Shaping a minibinder against proteasome assembly chaperone 3

A lysine projects from a loop beside a sheet rich in tyrosines and aliphatic side chains. Together they form the site on our target, proteasome assembly chaperone 3 from Candida/Metschnikowiaceae.

Target sequence: MISEEVPLSCGEYTVSVTRGEAPKKPNVVYVTEQAPCGIGCYIYAIPGKKSDVYTAVLQASGDNTVSDLAHRLGRVLVKKSGCPSYVCVSGSVSELDQMELMGRVVAMVSS

Starting binder, 87 residues: GKKISKKEAKALLKISLDLAEKNAEKNEKEFNGGITLIYAYESDDIVIDIVKIGDILTVVYWDKKKNVVYAVTLKGDKVSGEKIDLN

The two are predicted to dock like this:
């Protein structure tokens, strides 16, 4: 497991990653704003045919920003790694920080 | 994915936990936020993941012959699941 604190323009986040092993061992990714951890949006993503990515929503969030980041991460992680992925995004996540958070997660899974 | 019945989800949960227990290969890793990969099982026909996040236990059962994935969650006494057809 690799865990990093990511201070960005609109918030301070913790990113925790366990790398998978293609094609079957999943990535496990947890992104949260600093503060007591909880569960926000929680999904499972898996590669399908023709580069499709399929998801199951294991816990939905009423926070659209948290949900959007979780789903975007699931797609990107599956496409980049070929692994299924568990993605949990919790806390308060600014829409303005999403792209940089995604870049950091991808870098951590790829190293 | 497509919702499956509670009866089917409960059956998949039990089969998956029984298989993981019998094969004794435990991978337990604790993350920030209480995320733990508890068990992994693999054979030629199936792949099973068991993951606990907070108070949610998740089982993913991948039937490789049919190329169908079942994702089942248990939270308290509530069991639910989804089916993903990868064909």
């Amino acid at each position: 497991m690799i865990s990093e604190e990511v201070p960005l323009s609109c918030g301070e986040y913790t990113v925790s990653v366990t790398r998978g092993e293609a094609p079957k061992k999943p990535n496990v990714v947890y992104v949260t704003e600093q503060a007591p951890c909880g569960i926000g949006c929680y999904i499972y993503a898996i590669p399908g045919k023709k580069s499709d990515v399929y998801t199951a929503v294991l816990q939905a969030s009423g926070d659209n920003t948290v949900s959007d980041l979780a789903h975007r991460l699931g797609r990107v992680l599956v496409k980049k790694s070929g692994c299924p992925s568990y993605v949990c995004v919790s806390g308060s996540v600014s829409e303005l920080d999403q792209m940089e958070l995604m870049g950091r997660v991808v870098a951590m899974v790829s190293s | 994915g497509k919702k499956i019945s509670k009866k089917e989800a409960k059956a998949l949960l039990k089969i998956s936990l029984d298989l993981a227990e019998k094969n004794a290969e435990k991978n337990e890793k604790e993350f920030n936020g209480g995320i733990t990969l508890i068990y992994a099982y693999e054979s030629d026909d199936i792949v099973i993941d068991i993951v606990k996040i907070g108070d949610i236990l998740t089982v993913v059962y991948w039937d490789k012959k049919k190329n169908v994935v079942y994702a089942v969650t248990l939270k308290g006494d509530k069991v639910s699941g989804e089916k993903i057809d990868l064909n």

All structures and binding changes here are computed, and none has been checked by experiment. Each mutant is made from the running best and compared with it. Mutations always refer to the binder.

Is K64L predicted to help or hurt? Result: it helps greatly. The binder's loop lysine sits near target K24, pairing two positive charges. Leucine rests against K24 instead, probably replacing repulsion with nonpolar contact, although binder G1 loses its backbone hydrogen bond to target T55. This mutant becomes the running best.

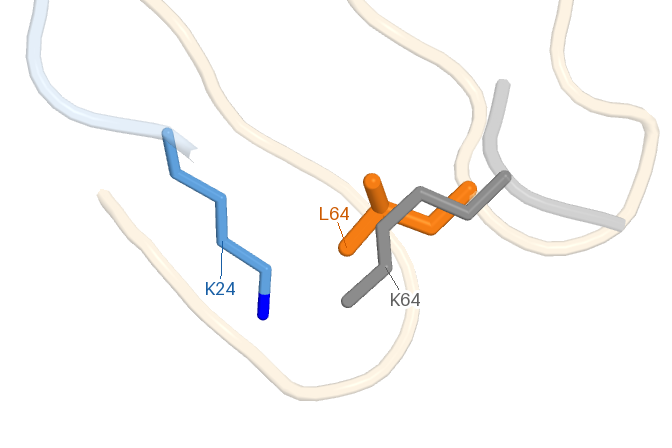
K64L beside target K24, with the old side chain gray, the new one orange and target residues blue. Each close-up shows one of several predicted models, with close polar atoms joined by dashes; some don't hold up in repeat predictions, and the text doesn't count them.

What happens to predicted affinity when F31E is introduced? Result: it holds steady. Phenylalanine on the binder's first strand touches target M1, while glutamate finds no lasting partner, so that contact seems dispensable. As with any tie, the running best stays.

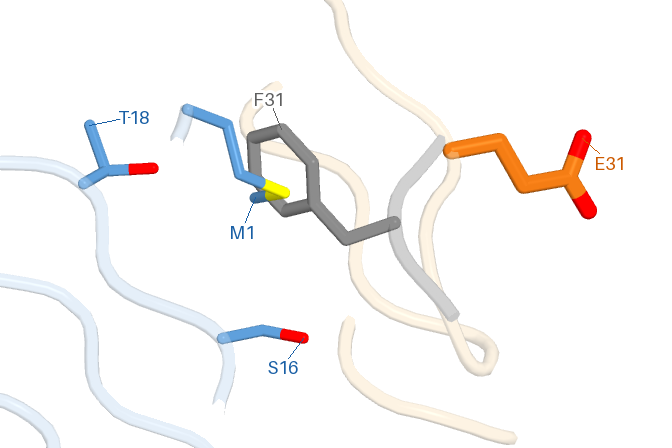
F31E with target M1, S16 and T18.

Does V51I/D85Y strengthen the modelled hold on the target? Result: no, it stays roughly where it was. Either side chain at binder position 51, on strand 3, meets target Y86, and either at 85 only grazes target Y54.

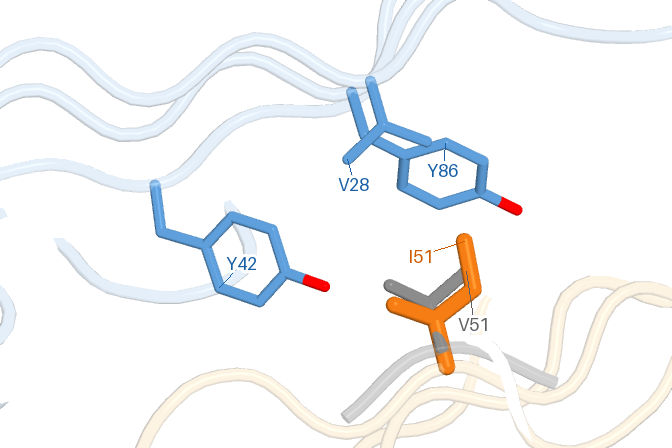
V51I with target V28, Y42 and Y86.

True or false: D49V/V51M changes predicted binding very little. Result: false; it deteriorates sharply. On binder strand 3, valine keeps contact with target Y86 but gives up aspartate's hydrogen bond to it and its contact with target P26. Methionine reaches target V28 as well as Y86. The missing bond or the added bulk could be responsible.

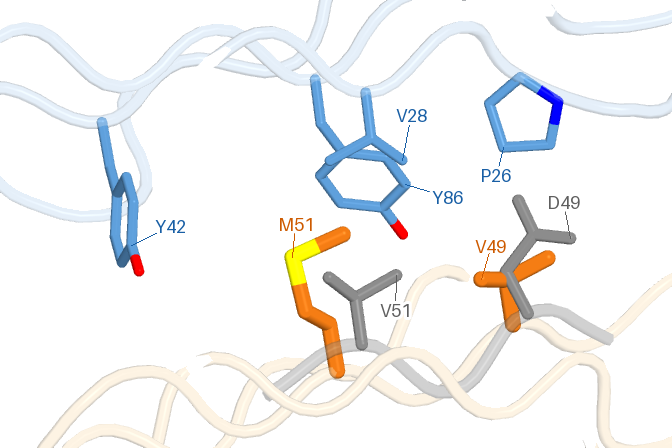
D49V/V51M with target P26, V28, Y42 and Y86.

I need a binder at least as good as the running best. Is V51I alone expected to clear that bar? Result: yes, it matches it. Isoleucine lies against target Y86 as valine does, and the extra carbon brings no evident benefit. It is not kept.

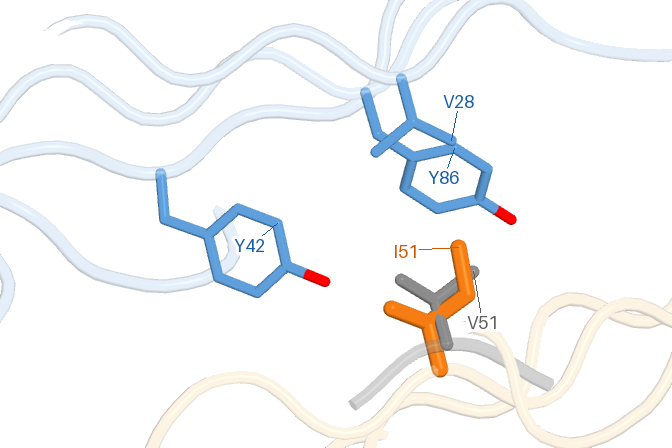
V51I near target V28, Y42 and Y86.

Does N32T/I84T help or hurt computed binding? Result: it hurts badly. Binder position 32 trades a hydrogen bond to target S3 for contact with the target's own T32. On strand 6, threonine 84 retains target Y54 but loses A56, perhaps being too small and polar for that patch. The two effects cannot be separated.

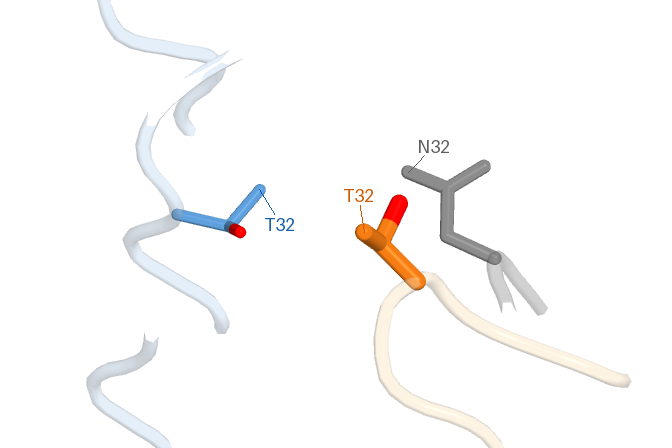
N32T beside target T32, with the old binder overlaid on the new pose.

What happens to modelled affinity with E30I? Result: it holds steady. Glutamate on strand 1 only brushes target M1, whereas isoleucine settles on target T18 and V28. Binder F31 meanwhile leaves M1, which may offset the gain.

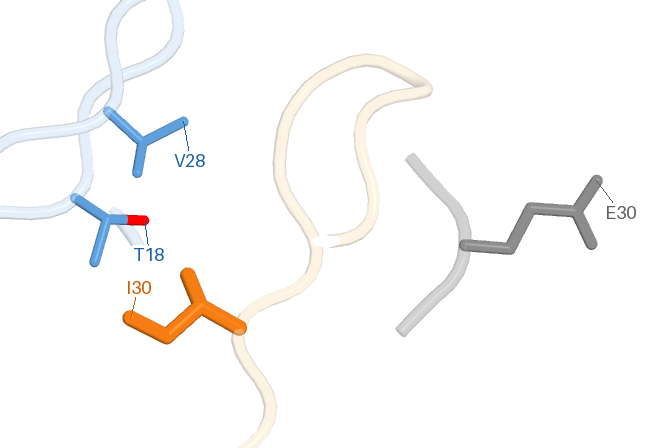
E30I with target T18 and V28, the old binder overlaid on the new pose.

Does F31D/W62Q strengthen predicted binding? Result: no, it gets weaker. Aspartate 31 loses target M1. On strand 4, tryptophan covers target K24 and I46, while glutamine scarcely reaches I46. Binder D49 also parts from target Y86, and binder L64 from K24, despite new hydrogen bonds elsewhere. Since the similar F31E is tolerated, losing the tryptophan is the likelier cause.

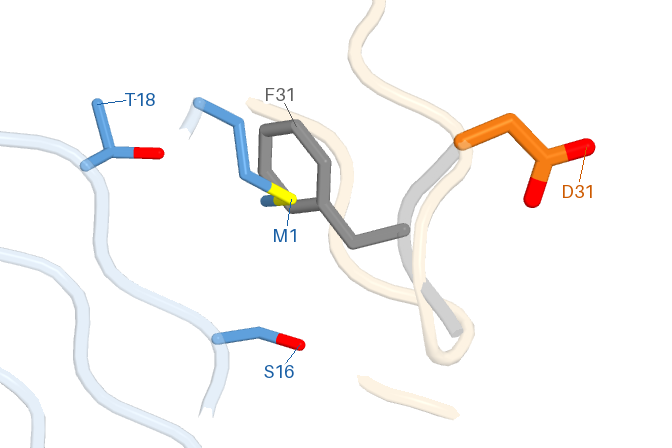
F31D with target M1, S16 and T18.

True or false: A71S/E82D makes little difference to computed binding. Result: false; it deteriorates. Alanine and serine on strand 5 both just skim target A56 and L58. Shortening the acid at binder position 82 removes its contact with A56, and binder I53 leaves target C88. Either mutation could carry the cost.

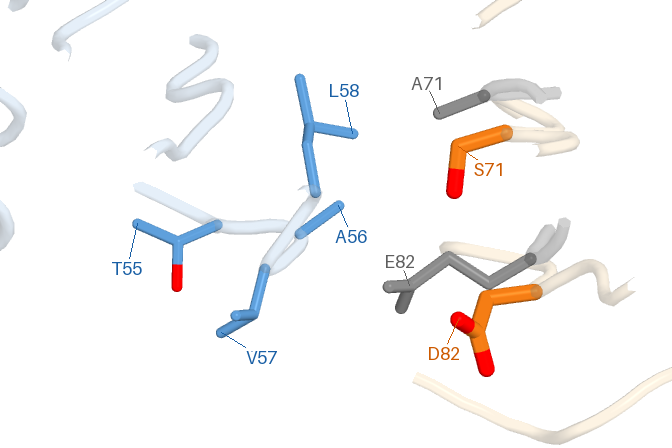
A71S/E82D with target T55, A56, V57 and L58.

Is E30I/Y39R predicted to be at least as good as the running best? Result: yes, and it far surpasses it. Isoleucine 30 covers target M1, T18 and V28. On strand 2, arginine replaces a tyrosine with no stable target contact and hydrogen-bonds to the backbone of target K24. Binder I35 also gains target I39 and Y42, while a few other contacts lapse. E30I alone only ties, so the gain probably needs Y39R, by itself or in combination. Both join K64L in the running best.

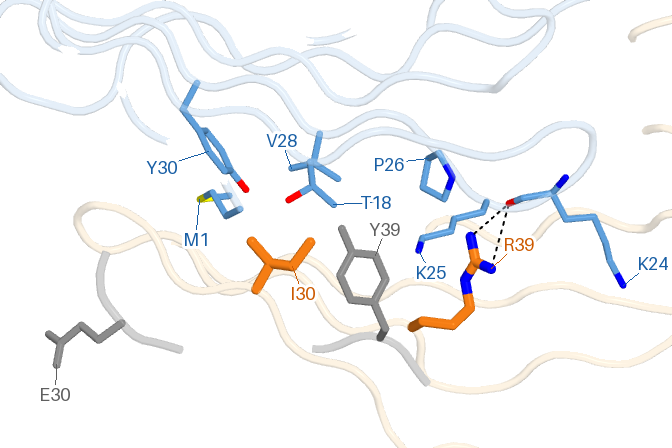
E30I/Y39R with target M1, T18, K24 and V28, the old binder overlaid on the new pose.

Is V47W expected to help or hurt? Result: it hurts greatly. Both side chains touch target K24 from strand 3, but in the mutant binder I30 loses target V28 and binder N32 shifts away from target Y30. The large ring may be nudging the binder out of position.

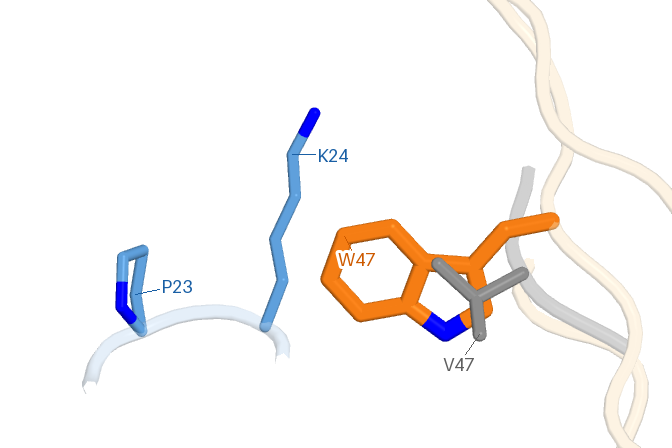
V47W with target P23 and K24.

What happens to predicted affinity when N32L/D49F is introduced? Result: it falls steeply. The mutations remove side chains that hydrogen-bond to target S16 and Y86, respectively. The mutant cannot be placed reliably on the target, so there are no new contacts to explain the fall.

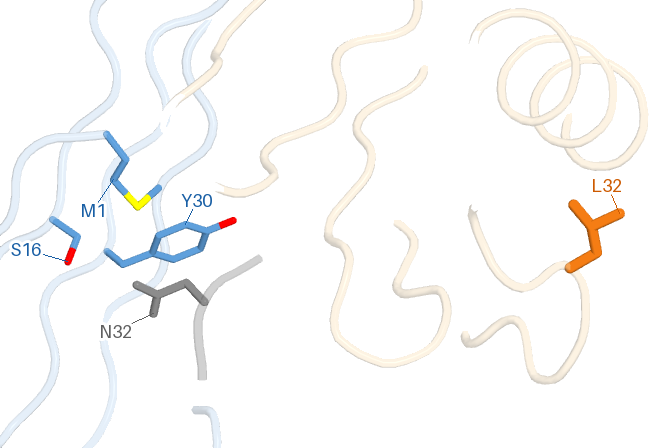
N32L with target M1, S16 and Y30, the mutant overlaid on the earlier design's pose.

Does L86G strengthen modelled binding? Result: no, it stays about the same. The binder's loop leucine lies on target I46 and Y54 and shares a backbone hydrogen bond with target K49. Glycine hardly touches them, but new hydrogen bonds from binder N67 to target P47 and binder N87 to target Y54 may compensate.

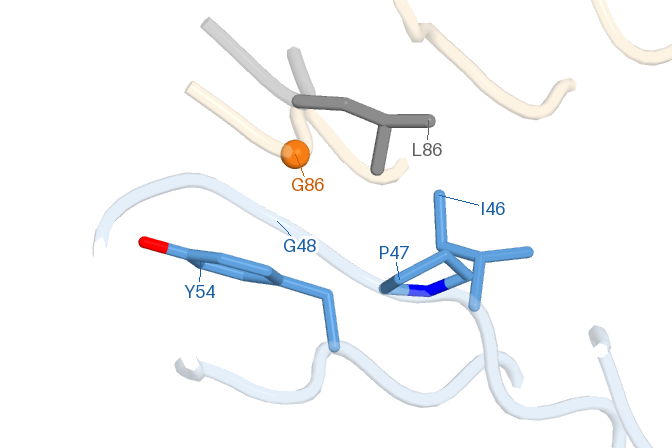
L86G with target I46, P47, G48 and Y54.

True or false: R39F changes predicted binding very little. Result: true. Phenylalanine gives up arginine's hydrogen bond to target K24 and leans on target P26. Aromatic rings pair well with proline, so one contact may substitute for the other. Arginine stays in the running best.

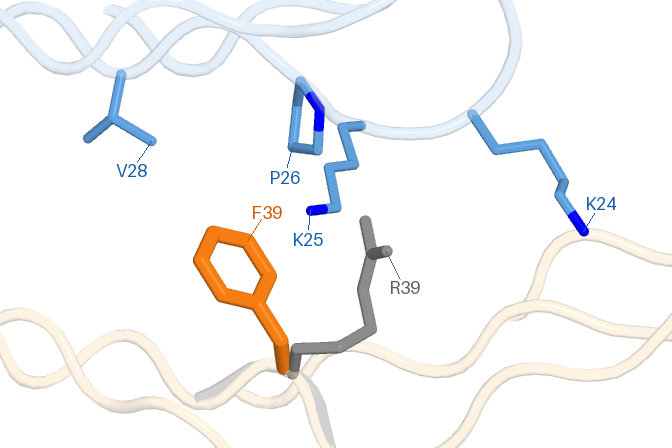
R39F with target K24, K25, P26 and V28.

Does I35N/L37T at least equal the running best in computed binding? Result: no, it falls far short. On strand 2, asparagine 35 keeps target Y30 and I39 but loses Y42 and C88. Threonine 37 keeps target Y86 and hydrogen-bonds to Y42, but loses V28. Two polar side chains seem a poor cover for this largely nonpolar surface.

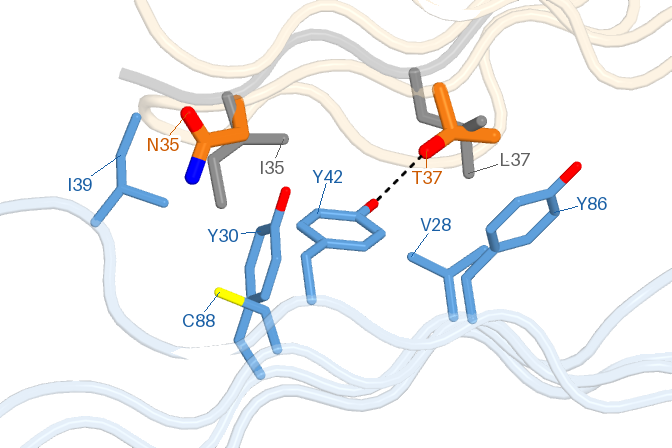
I35N/L37T with target V28, Y30, I39, Y42, Y86 and C88.

Does G33K/E82D help or hurt predicted binding? Result: neither. The binder's loop glycine grazes target I39, while lysine reaches target T32. Aspartate 82 loses only faint contact with target A56 and V57. This hints that A71S caused the earlier decline, though the background and partner mutation differ.

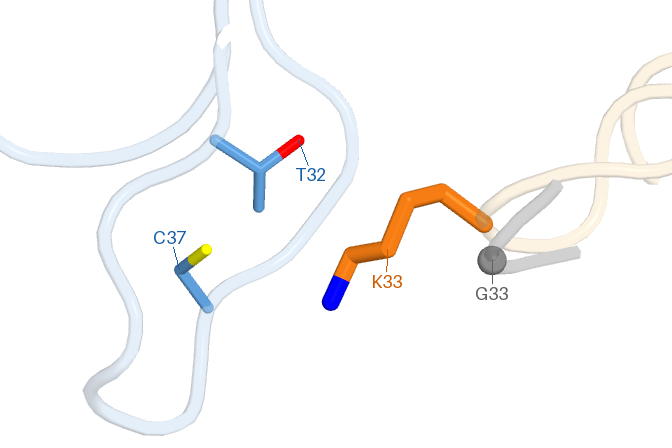
G33K with target T32 and C37.

What happens to computed affinity with L37Y/I56A? Result: it holds steady. Tyrosine preserves leucine's contacts with target V28 and Y86 and adds P26. On strand 4, binder I56 only brushes target Q59, so trimming it to alanine, which has no lasting contact, probably costs little.

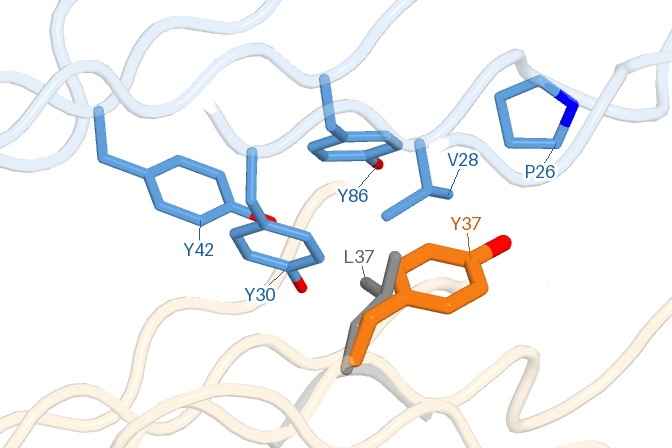
L37Y with target P26, V28, Y30, Y42 and Y86.

Does R39Y/V51L strengthen the predicted hold on the target? Result: no, it gets weaker. Tyrosine loses the hydrogen bond to target K24 and finds no replacement, while binder position 51 shifts from target Y42 to Y86. Binder I56 gains contacts, but binder I30, N32 and I35 lose some. Undoing Y39R is a plausible cause, though V51L is never tested alone.

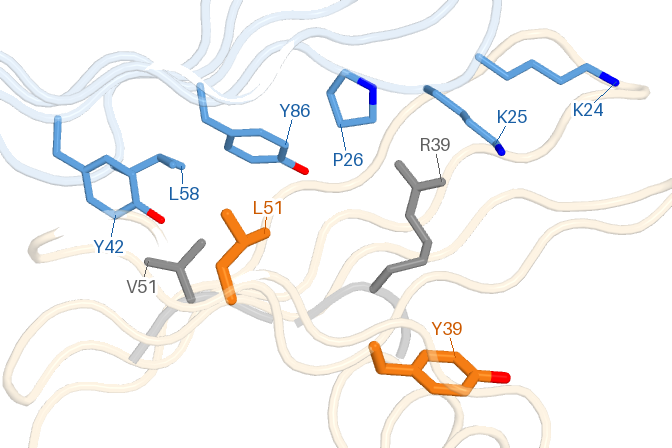
R39Y/V51L with target K24, P26, Y42 and Y86.

The best design overall carries E30I/Y39R/K64L and is predicted to bind far better than the start.

Final sequence: GKKISKKEAKALLKISLDLAEKNAEKNEKIFNGGITLIRAYESDDIVIDIVKIGDILTVVYWDLKKNVVYAVTLKGDKVSGEKIDLN

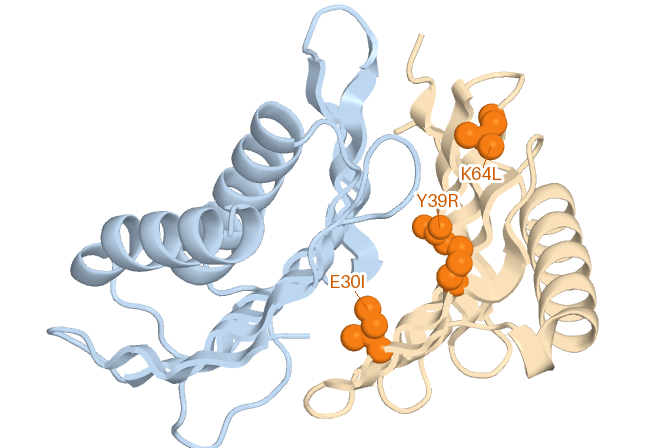
The final complex, with the target pale blue, the binder pale orange and the E30I/Y39R/K64L side chains as orange spheres.

Around target K24, the predictions favor leucine over a positive charge at binder position 64, alongside tryptophan at 62, a compact valine at 47 and a salt bridge from binder E42. They favor arginine at 39, paired with isoleucine at 30, although phenylalanine at 39 does about as well.

Across the target's sheet, the favored binder lays isoleucine 35 on target Y30, I39, Y42 and C88, and leucine or tyrosine at 37 on target V28 and Y86. It keeps isoleucine 84 against target Y54 and A56, and hydrogen bonds from aspartate 49 to target Y86 and asparagine 32 to target S16. These preferences come from paired mutations, so each is less certain. Binder positions 31, 33, 56, 85 and 86 appear more forgiving. The predictions argue against like charge near target K24, great bulk at binder position 47, polar replacements for the main nonpolar contacts, and nonpolar replacements for binder D49.